# Substitutions in a nanobody against a cotton X8 domain

The target is an X8 domain-containing protein from Gossypium (cotton), possibly a single domain of it. The site is a mostly helical surface with adjoining loop residues.

Target sequence: MKPGQPLPKPVQPMPSPPADNAKKFCVPKPEATDAQLQNNLDYACGQGIDCRPIQAGGVCVEPATVRSRAAFAMNSYFKSKLGVDSACDFGGTGQLTTVDPSYGNCRYV

Starting nanobody (VHH): QVQLVESGGGLVQVGGSLRLSCVVSGSYSSIKYMGWYRQAPGKRREMVADILSAGIIIYAGSVKGRFTISRDNAKKTSYLQMNNVKPEDTGVYYCRLKSGSDYWGQGTQVTVSS

A model of the two together, with the target as the first chain:
């Protein structure tokens, strides 16, 4: 082995294909402000998605922060638009992720 | 009490432009969002564009890049600039104001002809 000489990179195996449909979720960007997220939350819920999980008695009501509630509502809206990427934009405040943001009994679709 | 009056509809040729206006009058609580929705014959009413109170603007994918929503707060007026119109843009365009209540205008007809 010659020090300092790169070996040819091994051929990386193709990663296993993701599950039948790579699940995408829509969540707020870190820089989105609470005012923006409150607007996103109100908008999404006003578009006819089911916001009961983030209302009193719902499984997603905790943590009781605008960011957590907005994340749920934004994702529900995104899915109600069949997961097209543009539905997650929210004027530049949303971002797509493949990391499932579900927690406890709060299940994101 | 709260009235939304749309104007500016009419006949426009494919590839043309049209500007819709919505004047809001009366007393209402804090606006959450306001915007434009449309309904073609035999179809459900769909969102075209909304302005949220924090200034976020949301467009339907089918109109993004062609339509522009704006607001003049002094005139209590919302505008929808429709550019490069297509036959599928034909329909009745409704102004919506969402505050504590949900207010709708009576609509203005837009007809795109070739």
């Amino acid at each position: 082995m010659k020090p300092g000489q790169p070996l040819p990179k091994p051929v990386q195996p193709m990663p296993s294909p993701p599950a039948d449909n790579a699940k995408k979720f829509c969540v707020p960007k870190p820089e989105a402000t609470d005012a923006q997220l409150q607007n996103n939350l109100d908008y999404a819920c006003g578009q006819g998605i089911d916001c009961r999980p983030i209302q009193a008695g719902g499984v997603c009501v905790e943590p009781a922060t605008v960011r957590s509630r907005a994340a749920f509502a934004m994702n529900s809206y995104f899915k109600s638009k069949l997961g097209v990427d543009s539905a997650c934009d929210f004027g530049g405040t949303g971002q797509l992720t493949t990391v499932d943001p579900s927690y406890g009994n709060c299940r994101y679709v | 009490q709260v009235q939304l009056v749309e104007s500016g509809g009419g006949l426009v040729q494919v590839g043309g432009s049209l500007r819709l206006s919505c004047v809001v009058s009366g007393s209402y609580s804090s606006i959450k969002y306001m915007g434009w929705y449309r309904q073609a014959p035999g179809k459900r009413r769909e969102m075209v564009a909304d302005i949220l109170s924090a200034g976020i603007i949301i467009y339907a994918g089918s109109v993004k890049g062609r339509f522009t929503i704006s607001r003049d707060n002094a005139k209590k007026t919302s505008y929808l600039q429709m550019n490069n119109v297509k036959p599928e843009d034909t329909g009745v365009y409704y102004c919506r104001l969402k505050s504590g209540s949900d207010y709708w205008g009576q609509g203005t007809q837009v007809t795109v002809s070739s």

Numbering is sequential along each chain, not by an antibody scheme, and substitutions are always in the binder. Every structure and every gain, loss or lack of change described here is computed, not measured. Each design is built on the running best and compared with it.

## Design 1

I56 in CDR2 rests against target Q36. What does I56->G do?

Prediction: It is beneficial and becomes the running best. G56 only grazes target G91. Binder K32 gains a backbone hydrogen bond to target N39, while binder K64 loses its salt bridge to target D89. Removing the side chain may let the loop settle better.

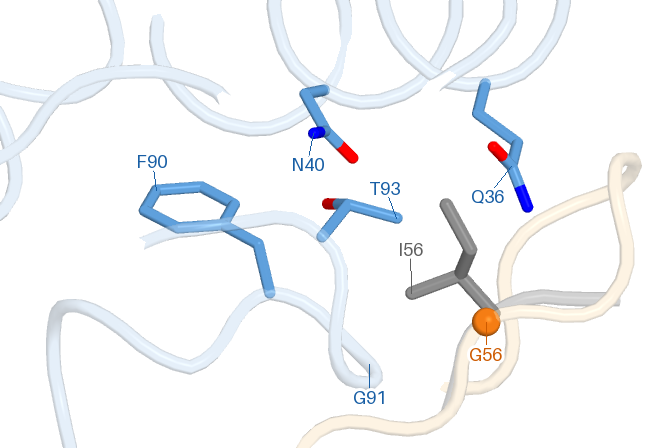
I56->G near target Q36 and G91, with the old side chain gray, the new one orange and target residues blue. Here and below, any dashes link polar atoms that lie close in one sampled model; some don't hold up in repeat predictions, and the text doesn't count them.

## Design 2

I58 in CDR2 lies against target Y43 and F90. How does I58->M fare?

Prediction: It boosts binding and is carried forward. M58 also reaches target Y77, and the K64 salt bridge returns. Flexible, unbranched methionine probably fits this aromatic cluster better.

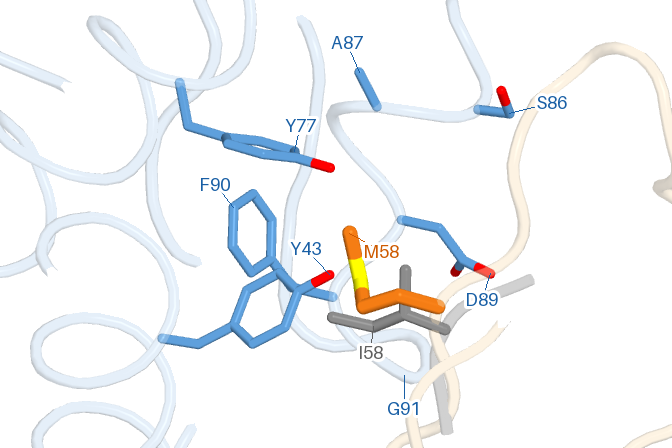
I58->M among target Y43, Y77 and F90.

## Design 3

R96 in CDR3 lightly contacts target G46 and Q47. What follows from R96->I?

Prediction: Binding is greatly diminished, and no reliable complex emerges. Isoleucine may lack the reach and polarity needed beside the target backbone.

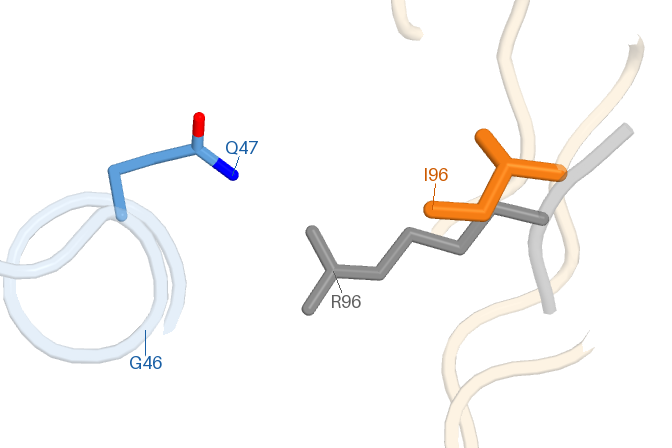
R96->I beside target G46 and Q47.

## Design 4

G56 just brushes target G91. What is the effect of G56->N?

Prediction: It is strongly deleterious, although N56 hydrogen-bonds to target N40 and the Q36 backbone. Binder K32 loses its bond to target N39. As with isoleucine, a side chain here may shift the loop unfavorably.

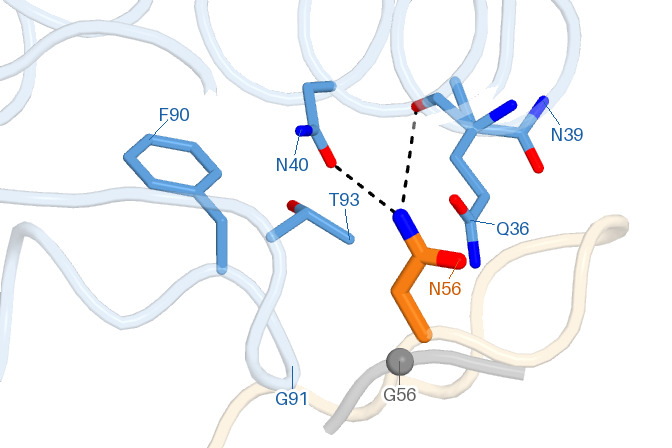
G56->N near target Q36 and N40.

## Design 5

In CDR2, D50 contacts and hydrogen-bonds to target Y43, and S53 hydrogen-bonds to target N39. What do D50->E and S53->G do together?

Prediction: The pair sharply diminishes binding, leaving the binder's placement uncertain. Lengthening the acid or removing the hydroxyl could each disrupt a bond, and their effects cannot be separated.

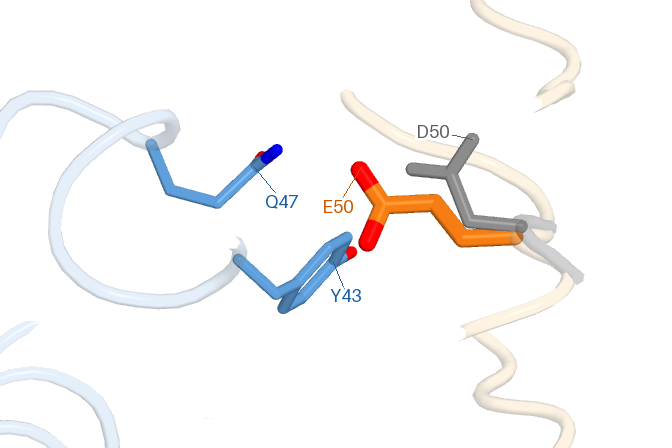
D50->E, overlaid on the earlier pose, near target Y43 and Q47.

## Design 6

Y33 in CDR1 lies against target Y43 and hydrogen-bonds to Q47 and the G46 backbone, while binder G56 grazes target G91. How does Y33->F with G56->N fare?

Prediction: The combination is strongly deleterious. F33 contacts target Y43 and G46 without hydrogen bonds, and N56 bonds to target N40. Binder K32 and S53 lose their backbone bonds to target N39. G56->N is highly unfavorable alone, so this says little about F33.

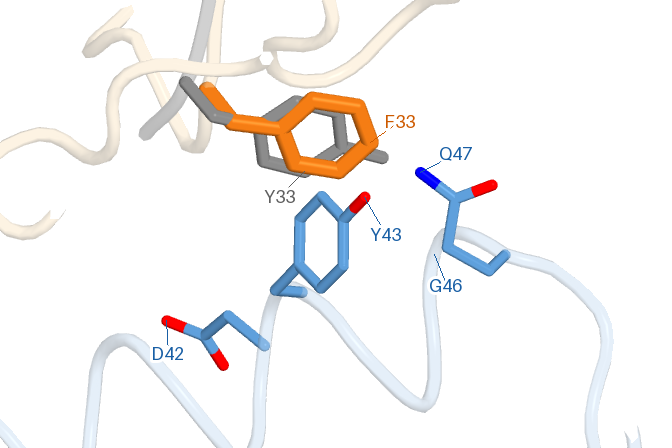
Y33->F beside target Y43, G46 and Q47.

## Design 7

In CDR2, L52 touches target N39 and Y43, while A54 touches target Q36 and bonds through its backbone to N39. What about L52->Q with A54->Q?

Prediction: Binding falls steeply, with no dependable docking arrangement. Losing leucine's nonpolar contact may matter, but neither substitution is isolated.

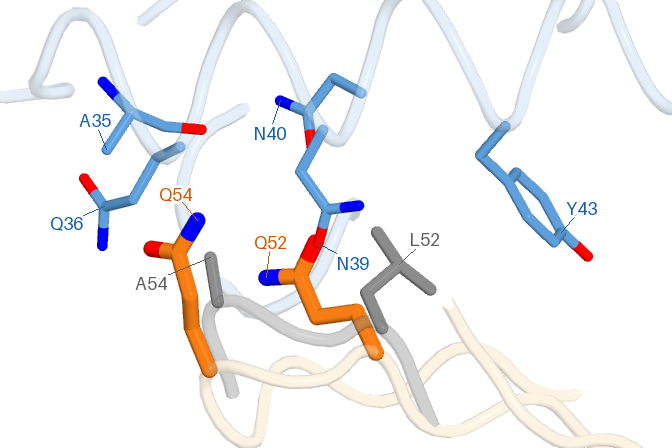
L52->Q and A54->Q, overlaid on the earlier pose, near target Q36, N39 and Y43.

## Design 8

S53 hydrogen-bonds to target N39 through both side chain and backbone. What does S53->N do?

Prediction: It is deleterious. N53 only skims N39, and binder K32 also loses its bond there. Serine's short hydroxyl probably suits the spacing better than an amide.

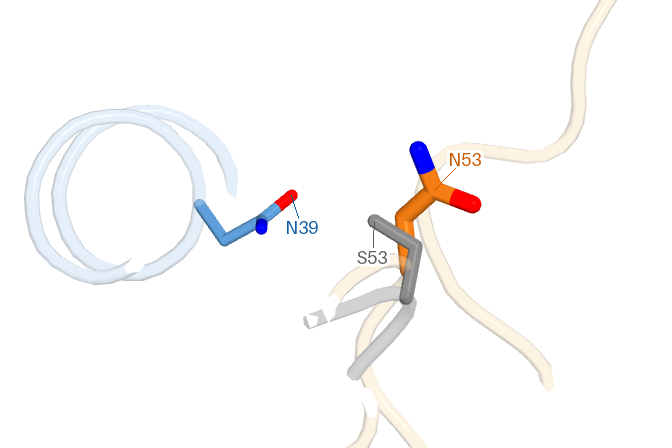
S53->N beside target N39.

## Design 9

Y33 meets target Y43, G46 and Q47. What follows from Y33->T?

Prediction: It greatly diminishes binding, and the complex cannot be modelled reliably. Threonine retains a hydroxyl but is probably too short to replace the ring against Y43.

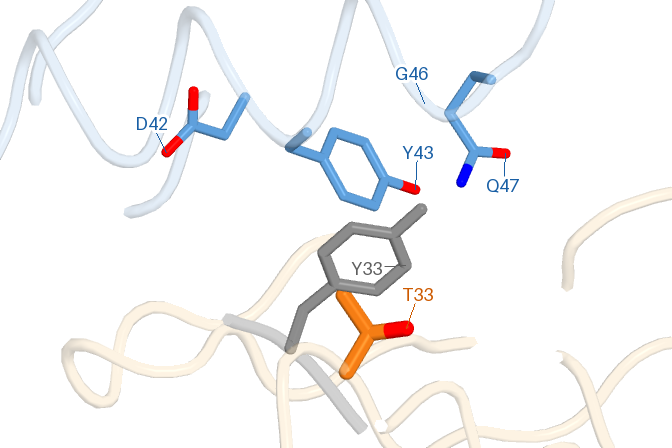
Y33->T near target Y43, G46 and Q47.

## Design 10

L52 rests on target N39 and Y43, and R96 brushes target G46 and Q47. How do L52->M and R96->Q fare together?

Prediction: They are strongly deleterious, giving no trustworthy binding geometry. Both may disturb the fit along the helix, and neither can be blamed alone.

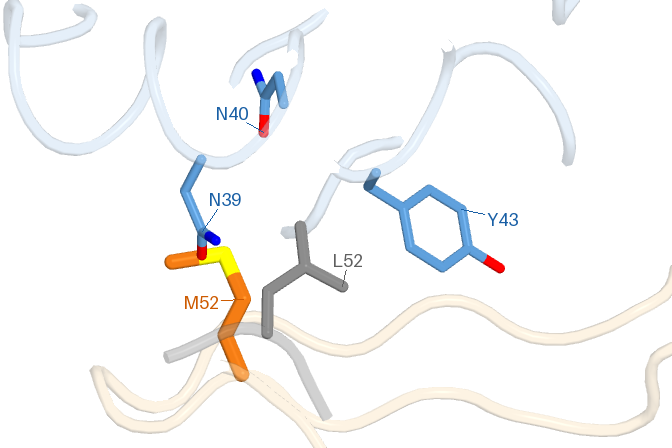
L52->M, overlaid on the earlier pose, near target N39 and Y43.

## Design 11

K32 in CDR1 lies against target D42, and its backbone bonds to target N39. What is the effect of K32->N?

Prediction: Binding is much diminished. N32 keeps only a faint contact with N39. Lysine's length and positive charge likely suit the acidic D42.

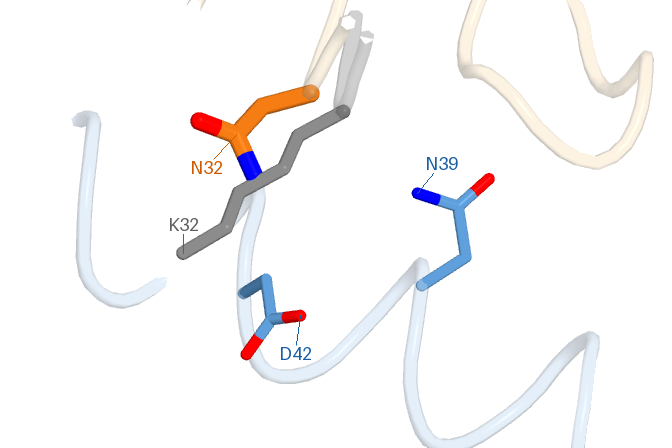
K32->N near target N39 and D42.

## Design 12

K32 contacts target N39 and D42, and D50 bonds to target Y43. What about K32->E with D50->L?

Prediction: The pair is highly deleterious, and the binder's position is unresolved. Glutamate could repel D42, and leucine cannot hydrogen-bond to Y43; either or both may be responsible.

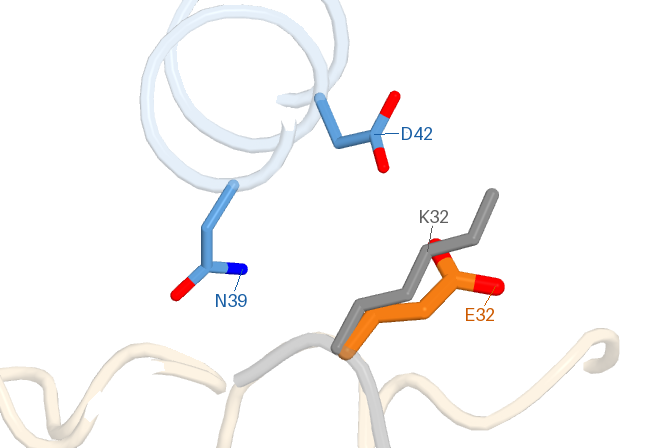
K32->E, overlaid on the earlier pose, near target N39 and D42.

## Design 13

A54 touches target Q36 and N39, bonding to the latter through its backbone. What does A54->H do?

Prediction: It boosts binding and becomes the running best. H54 keeps those contacts and adds a hydrogen bond to target N40, which may explain the gain. Binder M58 now reaches target A87, while binder L52 leaves target N39.

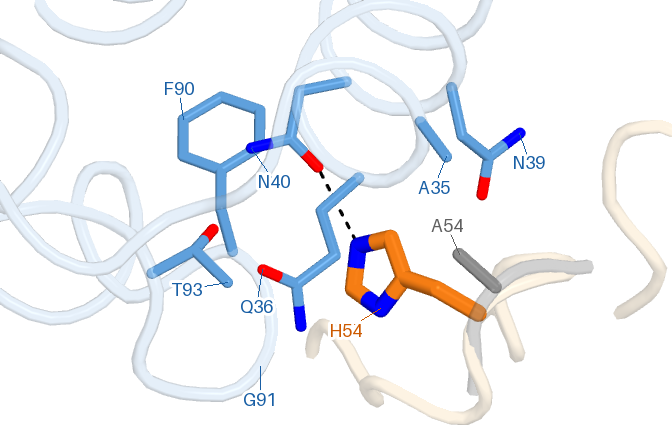
A54->H near target Q36, N39 and N40.

## Design 14

I31 in CDR1 has no persistent contact with the target. How does I31->V fare?

Prediction: It is neutral and is not kept. V31 also stays clear of the target, so this small trim probably leaves the interface undisturbed.

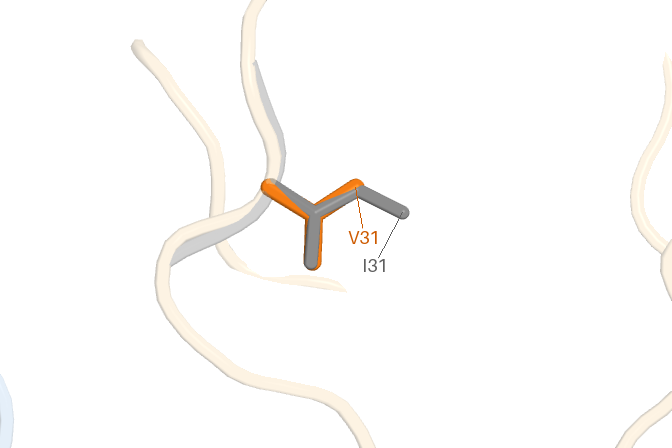
I31->V, with no target residue close enough to draw.

## Design 15

Y59 in CDR2 just grazes target S86. What follows from Y59->D?

Prediction: It is strongly deleterious. D59 makes no lasting target contact, and binder L52 returns to target N39. The contacts do not explain so large a loss, though the ring may support the binder's own structure.

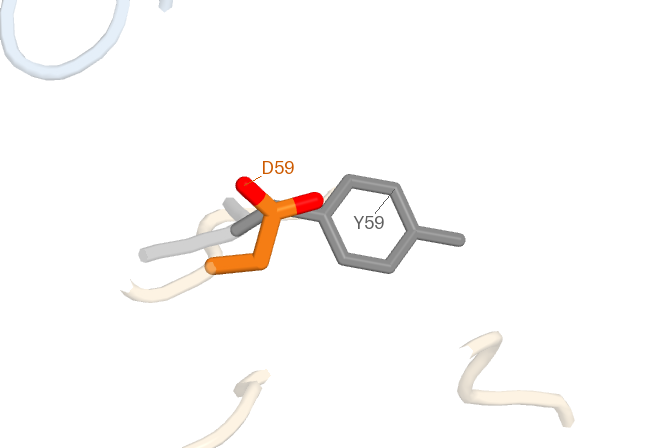
Y59->D, with no target residue close enough to draw.

## Design 16

S30 in CDR1 makes no sustained target contact. What is the effect of S30->R?

Prediction: Binding is essentially unchanged, and the running best stays. R30 likewise finds no partner on the target.

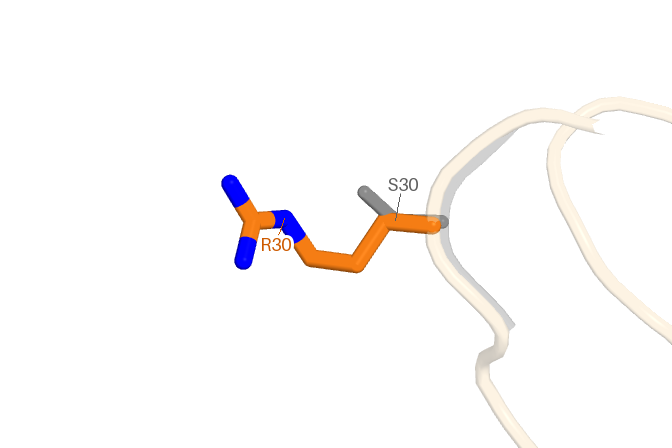
S30->R, with no target residue close enough to draw.

## Design 17

H54 contacts target Q36, N39 and N40, while M58 lies among target Y43, Y77, A87 and F90. What do H54->A and M58->F do together?

Prediction: They greatly diminish binding, and no credible complex forms. This variant differs from design 2 only by F58, which implicates phenylalanine: its rigid ring may be too bulky for the aromatic cluster.

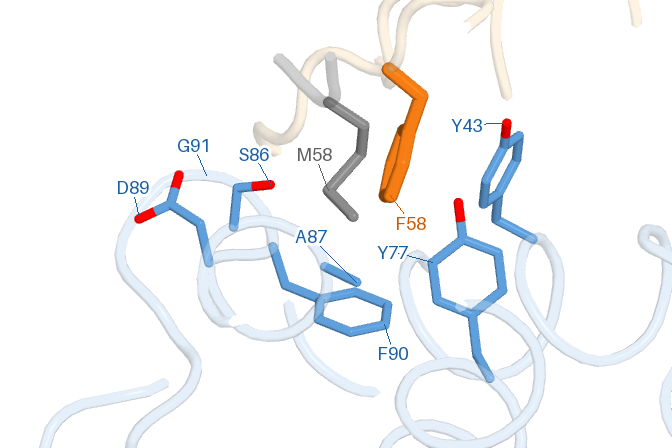
M58->F among target Y43, Y77 and F90.

## Design 18

S30 has no regular target contact, and Y33 now rests on target Y43 and bonds to the G46 backbone. How does S30->R with Y33->F fare?

Prediction: The pair is beneficial, and both substitutions are carried forward. F33 lies against target Y43, G46 and Q47, although binder K32 and S53 lose their backbone bonds to target N39. R30 still makes no steady contact and is neutral alone, so the gain probably comes from F33, whose ring may sit better without the hydroxyl.

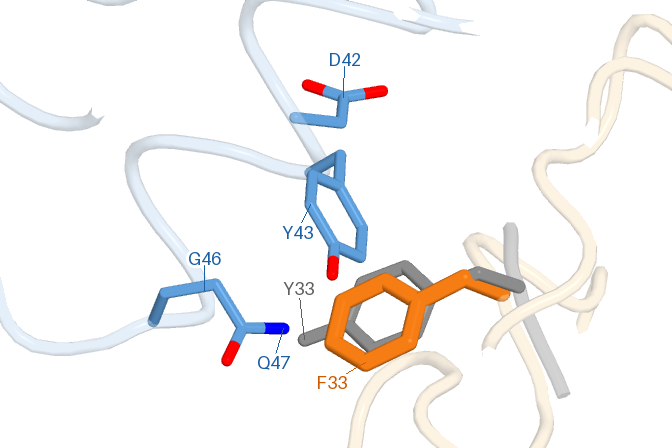
Y33->F beside target Y43, G46 and Q47.

## Design 19

S53 hydrogen-bonds to target N39 through its side chain. What does S53->Y do?

Prediction: It diminishes binding and is not kept. Y53 bonds to N39 only through its backbone, and binder K32 regains its own backbone bond there. As with asparagine, a larger residue seems unable to replace serine's hydroxyl.

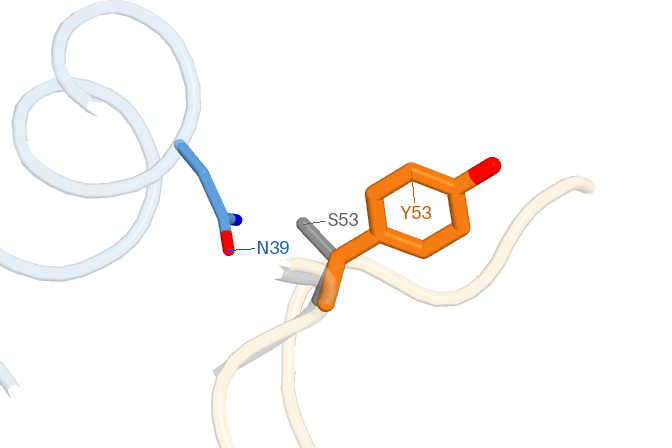
S53->Y beside target N39.

## What this target wants from a binder

The best overall is design 18, carrying S30->R, Y33->F, A54->H, I56->G and I58->M. It is predicted to bind far better than the start, with a confidently modelled interface.

Final sequence: QVQLVESGGGLVQVGGSLRLSCVVSGSYSRIKFMGWYRQAPGKRREMVADILSHGGIMYAGSVKGRFTISRDNAKKTSYLQMNNVKPEDTGVYYCRLKSGSDYWGQGTQVTVSS

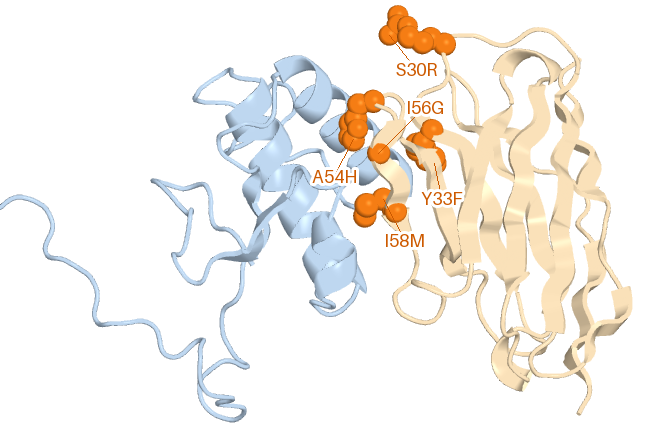
The final complex, with the target pale blue, the binder pale orange and side chains that differ from the start as orange spheres.

The predictions favor a binder that surrounds target Y43 with an aromatic ring at 33, leucine at 52, flexible methionine at 58 and a hydrogen-bonding aspartate at 50. L52 and D50 are changed only in pairs, so their individual importance is less certain.

Along the polar part of the site, they favor serine at 53 for target N39, histidine at 54 for target N40, and lysine at 32 beside target D42. Binder R96 bonds to the target G46 backbone, and framework Y37, never varied, bonds to target Q47. Glycine is preferred at 56, and tyrosine is worth keeping at 59. Positions 30 and 31 tolerate the substitutions tried.

The predictions argue against shortening 32 or 33, enlarging 53, adding a side chain at 56, and placing phenylalanine at 58, aspartate at 59 or isoleucine at 96. They also caution against pursuing hydrogen bonds for their own sake: N56 adds them and fares much worse, while the design with F33 gives some up and improves.